Fitting a nanobody to pyridoxamine 5'-phosphate oxidase

A phenylalanine on a strand of pyridoxamine 5'-phosphate oxidase from Actinomycetes marks the site for a 118-residue nanobody. Every structure and binding effect described here is computed rather than measured.

Target sequence: MSVKVDLDRLSGTLADFTFAYLVTVGDDFRAHTVAVSPVLSGGTFDVGPVGNGTRRNTSAHPDVTLVWPPHDPGGHSLIVDGRGRVDGDAVTVTPVGAVLHRPAPT

Starting binder: QVQLQESGGGLVQAGGSLRLSCAASGYTVSFKLSGWYRQAPGKEREFVAAISLSGSTKYADSVKGRFTISRDNAKNTVYLQMNSLKPEDTAVYYCAAASLGPNPGTYWGQGTQVTVSS

Predicted complex (target, then binder):
């Protein structure tokens, strides 16, 4: 279940979240996930330094996703789809869309 | 639920051309990456080509200049145009797609045989 988040309201929405996972894809079509602490500045996330595999994936396949898990059990995840860029050891992500997502009740 | 189905494989003489298609069916998710792998007998699967949702493409060095990947979003279909085929291109070609949403996933087709004769 997903609710769209306008990108210009993103910093307010982020106040309820702490850390994220950066999800990238390699040539093997497998998702690679690493924990990150992104900082939003000027409409772009500075994800900070990441490992070589994440940088390789991002350079090869720049459509990436950031996922902030729920702060509380049963809460929403914040999911930001964006375009990643490698700069040295670091990655930045320019958002293209965002949603609040909660798994359907079971 | 999501299925990928390849078509367009077959037998072709060296120097010839084939066009592979990969159609997605079931409930459609947005794939961040779609593409092709191939596997020759006795070898590991190898990357051939990929196209991202934004249209960026990547090719294995062995196929650059001969193969072209493209997509038709209206038909949920990805194509691999294979020109100047060589016997070394003989393999089963697999369509692949990746989603990176809240439930990331990798999807594979059943494969289509491409045989390039001398």
């Amino acid at each position: 279940m997903s609710v769209k988040v306008d990108l210009d309201r993103l910093s307010g929405t982020l106040a309820d979240f702490t850390f994220a996972y950066l999800v990238t894809v390699g040539d093997d079509f497998r998702a690679h996930t690493v924990a990150v602490s992104p900082v939003l500045s000027g409409g772009t996330f500075d994800v900070g330094p990441v490992g070589n595999g994440t940088r390789r994936n991002t350079s090869a396949h720049p459509d990436v996703t950031l996922v902030w898990p729920p702060h509380d059990p049963g809460g929403h995840s914040l999911i930001v789809d964006g375009r990643g860029r490698v700069d040295g050891d670091a990655v930045t992500v320019t958002p293209v869309g965002a949603v609040l997502h909660r798994p359907a009740p079971t | 639920q999501v299925q990928l189905q390849e078509s367009g494989g077959g037998l072709v003489q060296a120097g010839g051309s084939l066009r592979l298609s990969c159609a997605a069916s079931g409930y459609t998710v947005s794939f961040k990456l779609s593409g092709w792998y191939r596997q020759a007998p006795g070898k590991e699967r190898e990357f051939v080509a990929a196209i991202s949702l934004s249209g960026s493409t990547k090719y294995a060095d062995s196929v650059k200049g001969r193969f072209t990947i493209s997509r038709d979003n209206a038909k949920n279909t990805v194509y691999l145009q294979m020109n100047s085929l060589k016997p070394e291109d003989t393999a089963v070609y697999y369509c692949a797609a990746a989603s990176l949403g809240p439930n990331p996933g990798t999807y594979w087709g059943q494969g289509t045989q491409v045989t390039v004769s001398s």

Numbering runs sequentially along each chain and follows no antibody scheme. The target's phenylalanine, Phe29, is surrounded by the binder's Leu33 in CDR1, Tyr37 and Phe47 in the framework, and Ala96, Ala98 and Thr106 in CDR3. The binder's Lys32 and Lys58 form salt bridges with target Asp81 and Asp27, respectively. This binder is the first working design.

In the asparagine 103 to serine variant, the predicted interaction with the target is weakened. Asn103 in CDR3 has no lasting target contact and the variant cannot be placed reliably, so contacts do not explain the loss.

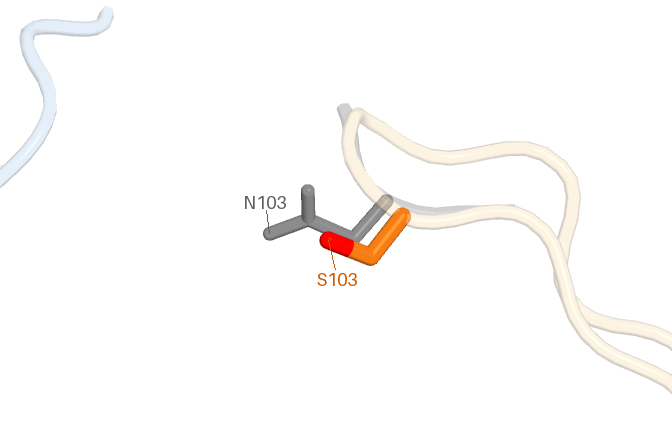
Asparagine 103 to serine, with the old side chain gray and the new orange; target residues, blue in close-ups, are too distant to appear here. Each close-up shows one of several predicted models, with close polar atoms joined by dashes; some don't hold up in repeat predictions, and the text doesn't count them.

Changing alanine 97 to valine is predicted to be worse. This CDR3 alanine only grazes target Phe29, and with valine the binding mode becomes uncertain. A branched side chain may disturb the neighbors that hold the ring.

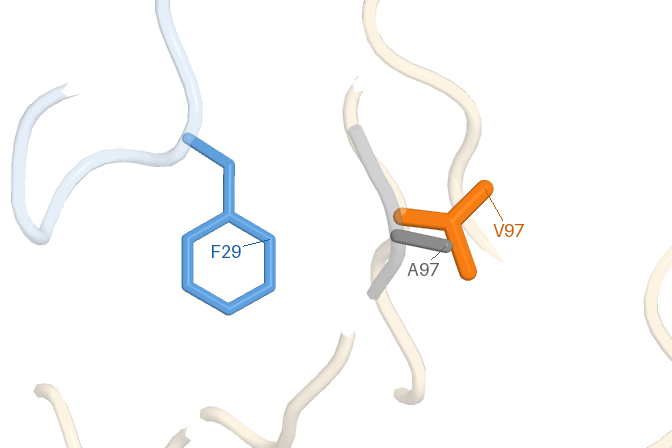
Alanine 97 to valine, beside target Phe29.

In predicted binding, leucine 33 to phenylalanine is a large step backward. Leu33 nestles against target Val25, Phe29 and His61, whereas the variant has no dependable fit. The space probably suits a leucine but not a larger, rigid ring.

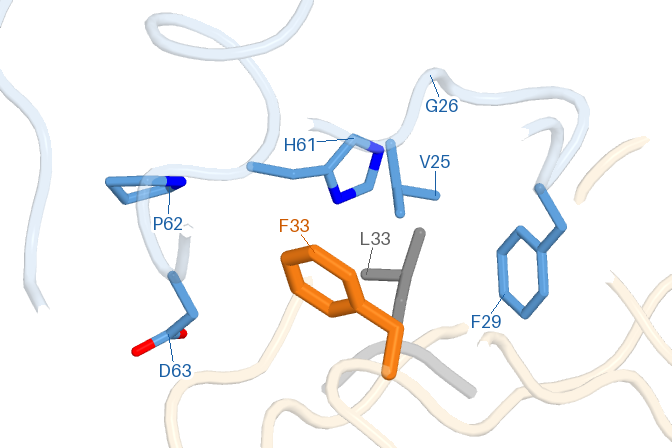
Leucine 33 to phenylalanine, with target Val25, Phe29 and His61.

With serine 34 changed to arginine, the binder is expected to fall far short of the working design. Ser34 in CDR1 just brushes target Phe29. The variant's placement is unclear, but a long, charged side chain could crowd this nonpolar cluster.

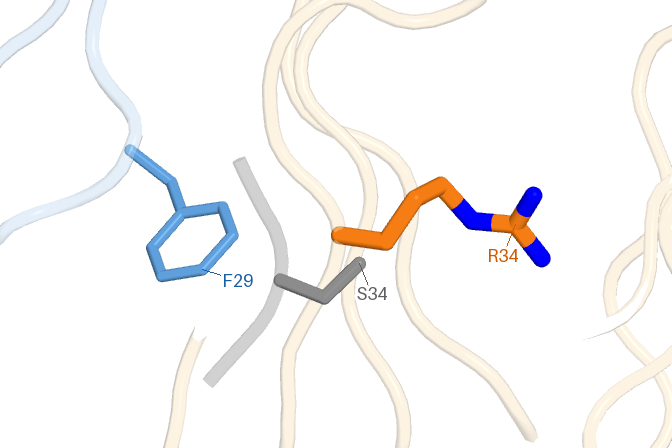
Serine 34 to arginine, beside target Phe29.

In the lysine 32 to arginine variant, the modelled interaction is strengthened. Arginine keeps the salt bridge to target Asp81, and also rests against Asp63 and hydrogen bonds to the backbone of Val64. Its broad guanidinium group probably serves this acidic patch better than lysine's amine. Elsewhere, binder Ala50 gains contact with target Phe29 as binder Ala98 loses it, and binder Pro102 leaves target His101. Arg32 enters the working design.

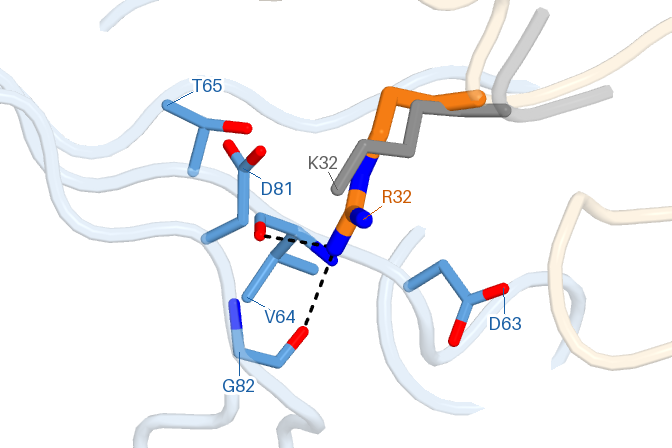
Lysine 32 to arginine, with target Asp63, Val64 and Asp81.

Combining glycine 35 to phenylalanine, serine 52 to arginine and leucine 100 to glutamate gives a far worse prediction. On the target, Phe29 lies just within reach of the glycine, Asp63 hydrogen bonds to the serine, and Val23, Val25 and Val64 meet the leucine. No trustworthy complex emerges for the variant. Burying a charge among valines could be costly, but the changes cannot be judged separately.

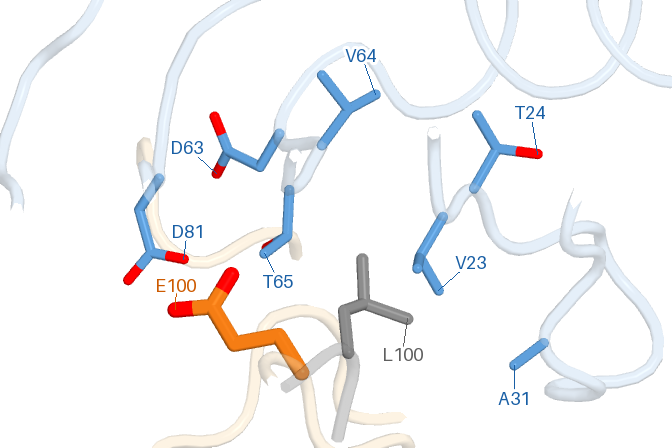
Leucine 100 to glutamate, laid onto the earlier design's pose, with target Val23, Ala31 and Val64.

In computed binding, serine 56 to valine is neither a gain nor a loss. Ser56 in CDR2 skims target Arg83, while valine leans on target Pro62. Binder Ala98 replaces Ala50 against target Phe29, and binder Leu100 loses target Val25. These shifts may cancel, and the serine stays.

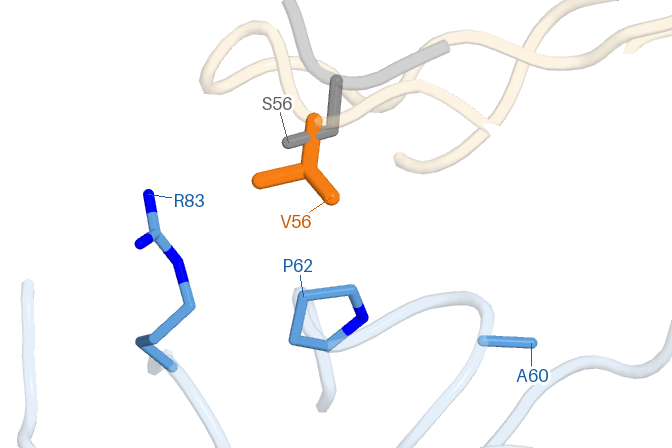
Serine 56 to valine, with target Ala60, Pro62 and Arg83.

With leucine 33 to isoleucine, serine 52 to glutamine and leucine 53 to phenylalanine in place, the binder is predicted to underperform badly. Leu53 has no regular partner, but Leu33 sits against target Val25, Phe29 and His61, and Ser52 bonds to target Asp63. Disturbing either could matter, though the variant's geometry is too uncertain to say.

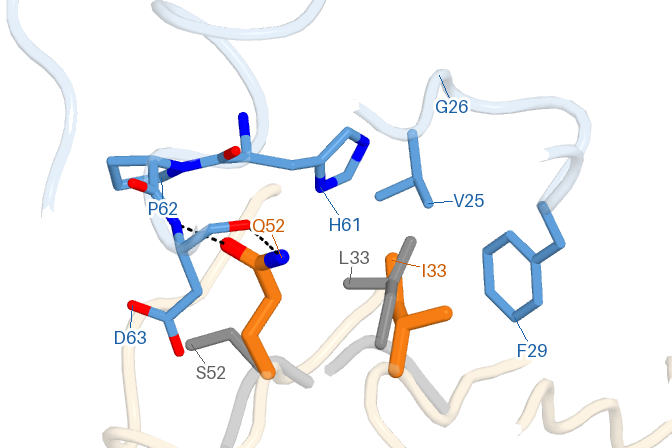
Leucine 33 to isoleucine and serine 52 to glutamine, with target Phe29, His61 and Asp63.

In the variant carrying leucine 33 to lysine, serine 34 to arginine and leucine 53 to arginine, the predicted interaction is greatly weakened. Positive charge replaces the leucine packed against target Phe29, and no reliable arrangement results. Arg34 is already damaging alone, so the share of the other changes is unknown.

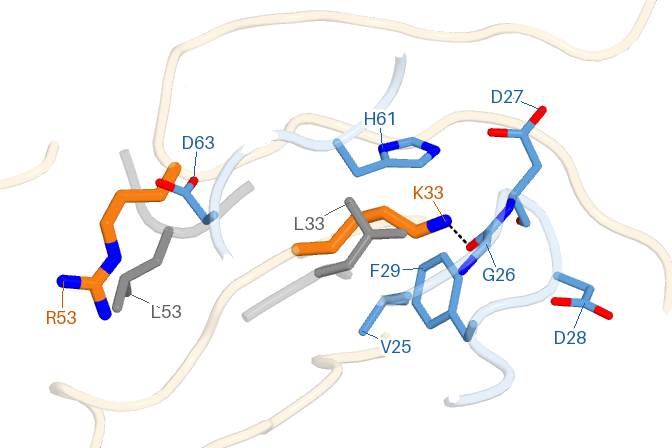
Leucine 33 to lysine and leucine 53 to arginine, with target Val25, Phe29 and Asp63.

Together, arginine 32 to leucine, serine 99 to phenylalanine and proline 104 to valine are computed to be far worse. Leucine cannot keep the salt bridge to target Asp81. In CDR3, Ser99 grazes target Ala31, while Pro104 lies against target Val23 and Ala31. The variant has no settled placement, and lost charge, added bulk or altered loop shape could each contribute.

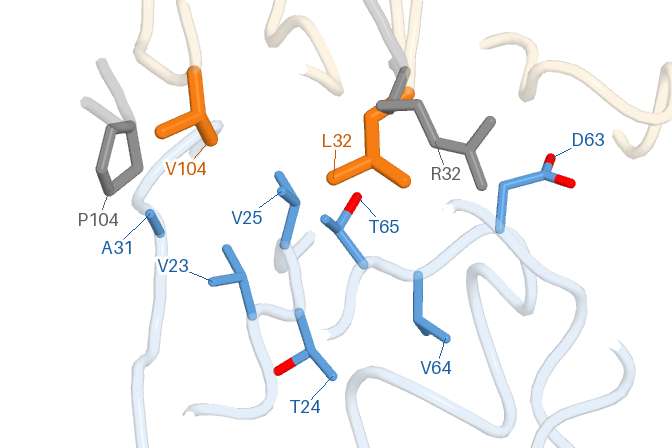
Arginine 32 to leucine and proline 104 to valine, with target Val23, Ala31 and Asp63.

In predicted binding, leucine 33 to phenylalanine, now alongside Arg32, is again a large step backward. The leucine's packing with target Val25, Phe29 and His61 gives way to an uncertain complex, supporting the inference that room here is limited.

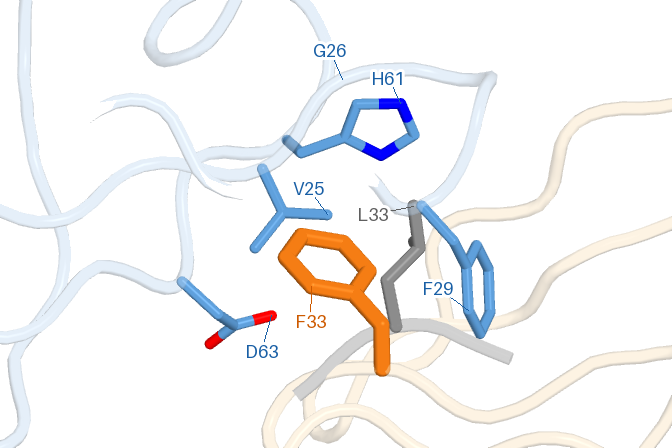
Leucine 33 to phenylalanine, with target Val25, Phe29, His61 and Asp63.

With serine 54 changed to glutamate, the binder is expected to underperform the working design. Ser54 in CDR2 hydrogen bonds to target Asp63 and Arg83. Glutamate instead brings a negative charge close to Asp63, which also loses its contact with binder Arg32. Repulsion is the likely cause.

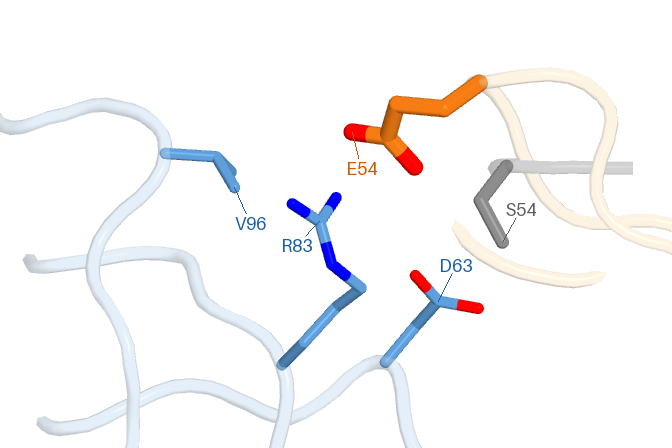
Serine 54 to glutamate, with target Asp63 and Arg83.

In the serine 99 to threonine variant, the modelled interaction is strengthened. Serine brushes target Ala31, whereas threonine has no persistent partner, and binder Lys58 gains contact with target Ala60. These contacts hardly explain the gain, although a branched side chain might steady CDR3. Thr99 is carried forward.

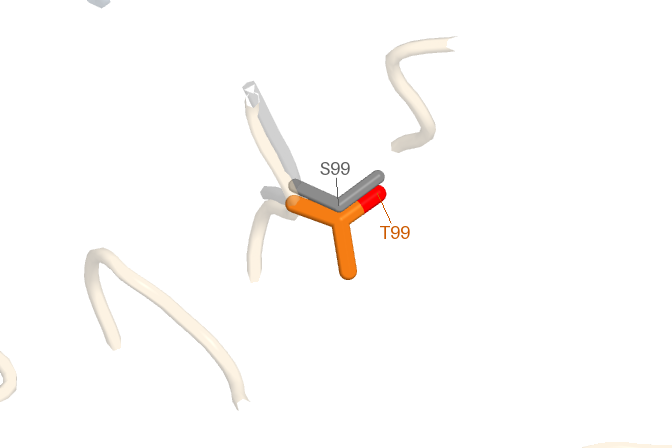
Serine 99 to threonine, with no target residue near enough to draw.

Changing threonine 106 to tryptophan gives a far worse prediction. Thr106 in CDR3 both touches target Phe29 and hydrogen bonds to its backbone. The variant cannot be positioned with confidence, plausibly because tryptophan removes the hydroxyl and adds much bulk.

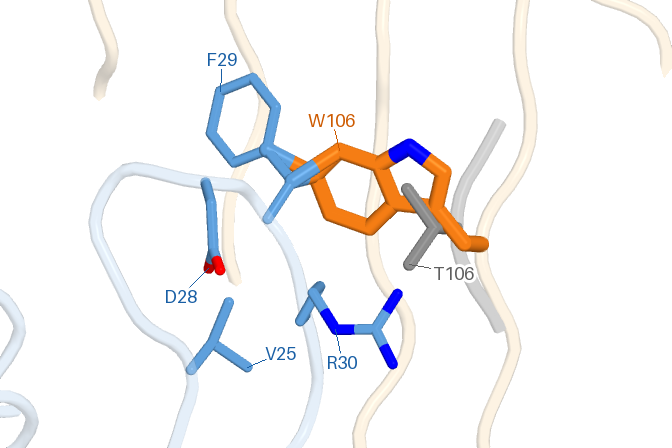
Threonine 106 to tryptophan, with target Asp28, Phe29 and Arg30.

In computed binding, the combination of serine 56 to valine, threonine 57 to proline and proline 102 to leucine is an improvement. Position 56 trades a hydrogen bond with target Arg83 for contact with Pro62, while position 57 has no steady partner before or after. Leu102 keeps proline's contacts with target Val67 and Ile79 and reaches Ser77 and His101 too. The backbones of binder Leu53 and Ser54 now bond to target Asp63, and binder Lys58 shifts its packing from target Ala60 to Asp27. Fuller nonpolar coverage and a reshaped CDR2 may both help, but only Val56 has been tested alone, with no gain. All three changes join the working design.

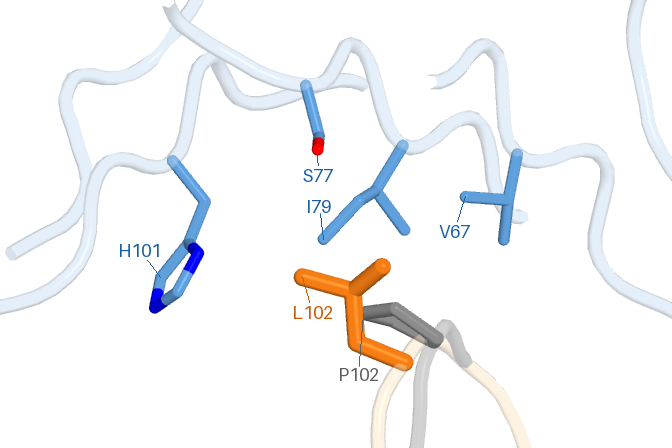
Proline 102 to leucine, with target Val67, Ser77, Ile79 and His101.

With asparagine 103 changed to serine in this background, the binder is predicted to match the working design. Neither side chain holds a target contact, and Asn103 stays. The same change weakens the prediction for the starting binder, so its effect appears to depend on the surrounding sequence.

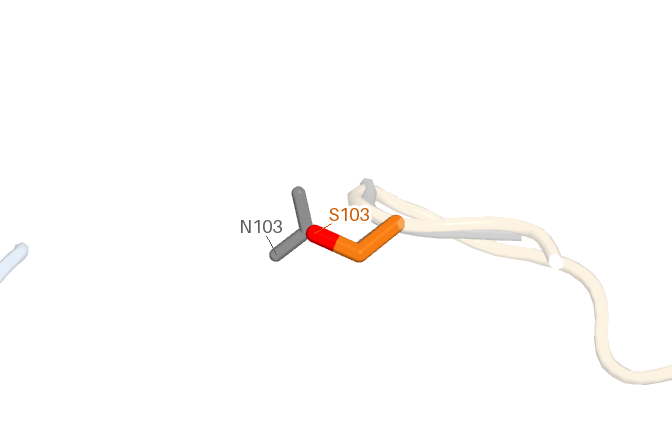
Asparagine 103 to serine, with no target residue near enough to draw.

The best design therefore carries Arg32, Val56, Pro57, Thr99 and Leu102. Its interface is modelled with confidence, and its predicted binding is far better than that of the starting binder.

Final sequence: QVQLQESGGGLVQAGGSLRLSCAASGYTVSFRLSGWYRQAPGKEREFVAAISLSGVPKYADSVKGRFTISRDNAKNTVYLQMNSLKPEDTAVYYCAAATLGLNPGTYWGQGTQVTVSS

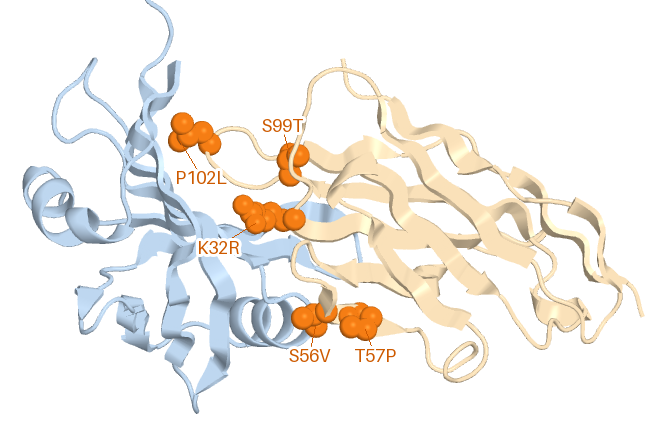
The whole final complex, with the target pale blue, the binder pale orange and the side chains that differ from the start as orange spheres.

For this target, the predictions favor a close enclosure of Phe29. The binder supplies it with leucine at 33, aromatics at 37 and 47, alanines at 96 and 98, and a hydrogen-bonding threonine at 106. Small residues are favored nearby at 34 and 97. Leucines at 100 and 102 cover the largely nonpolar strand surfaces around target Val23 and Ile79, and Val56 meets target Pro62, though their individual benefits are not established.

Around this core, the predictions favor partners for the target's aspartates: binder Arg32 for Asp81, binder Lys58 for Asp27, and the CDR2 backbone with Ser52 and Ser54 for Asp63. They also prefer threonine to serine at binder position 99, for no clear contact reason. They disfavor an acid at 54, a large ring at 33 or 106, and arginine at 34.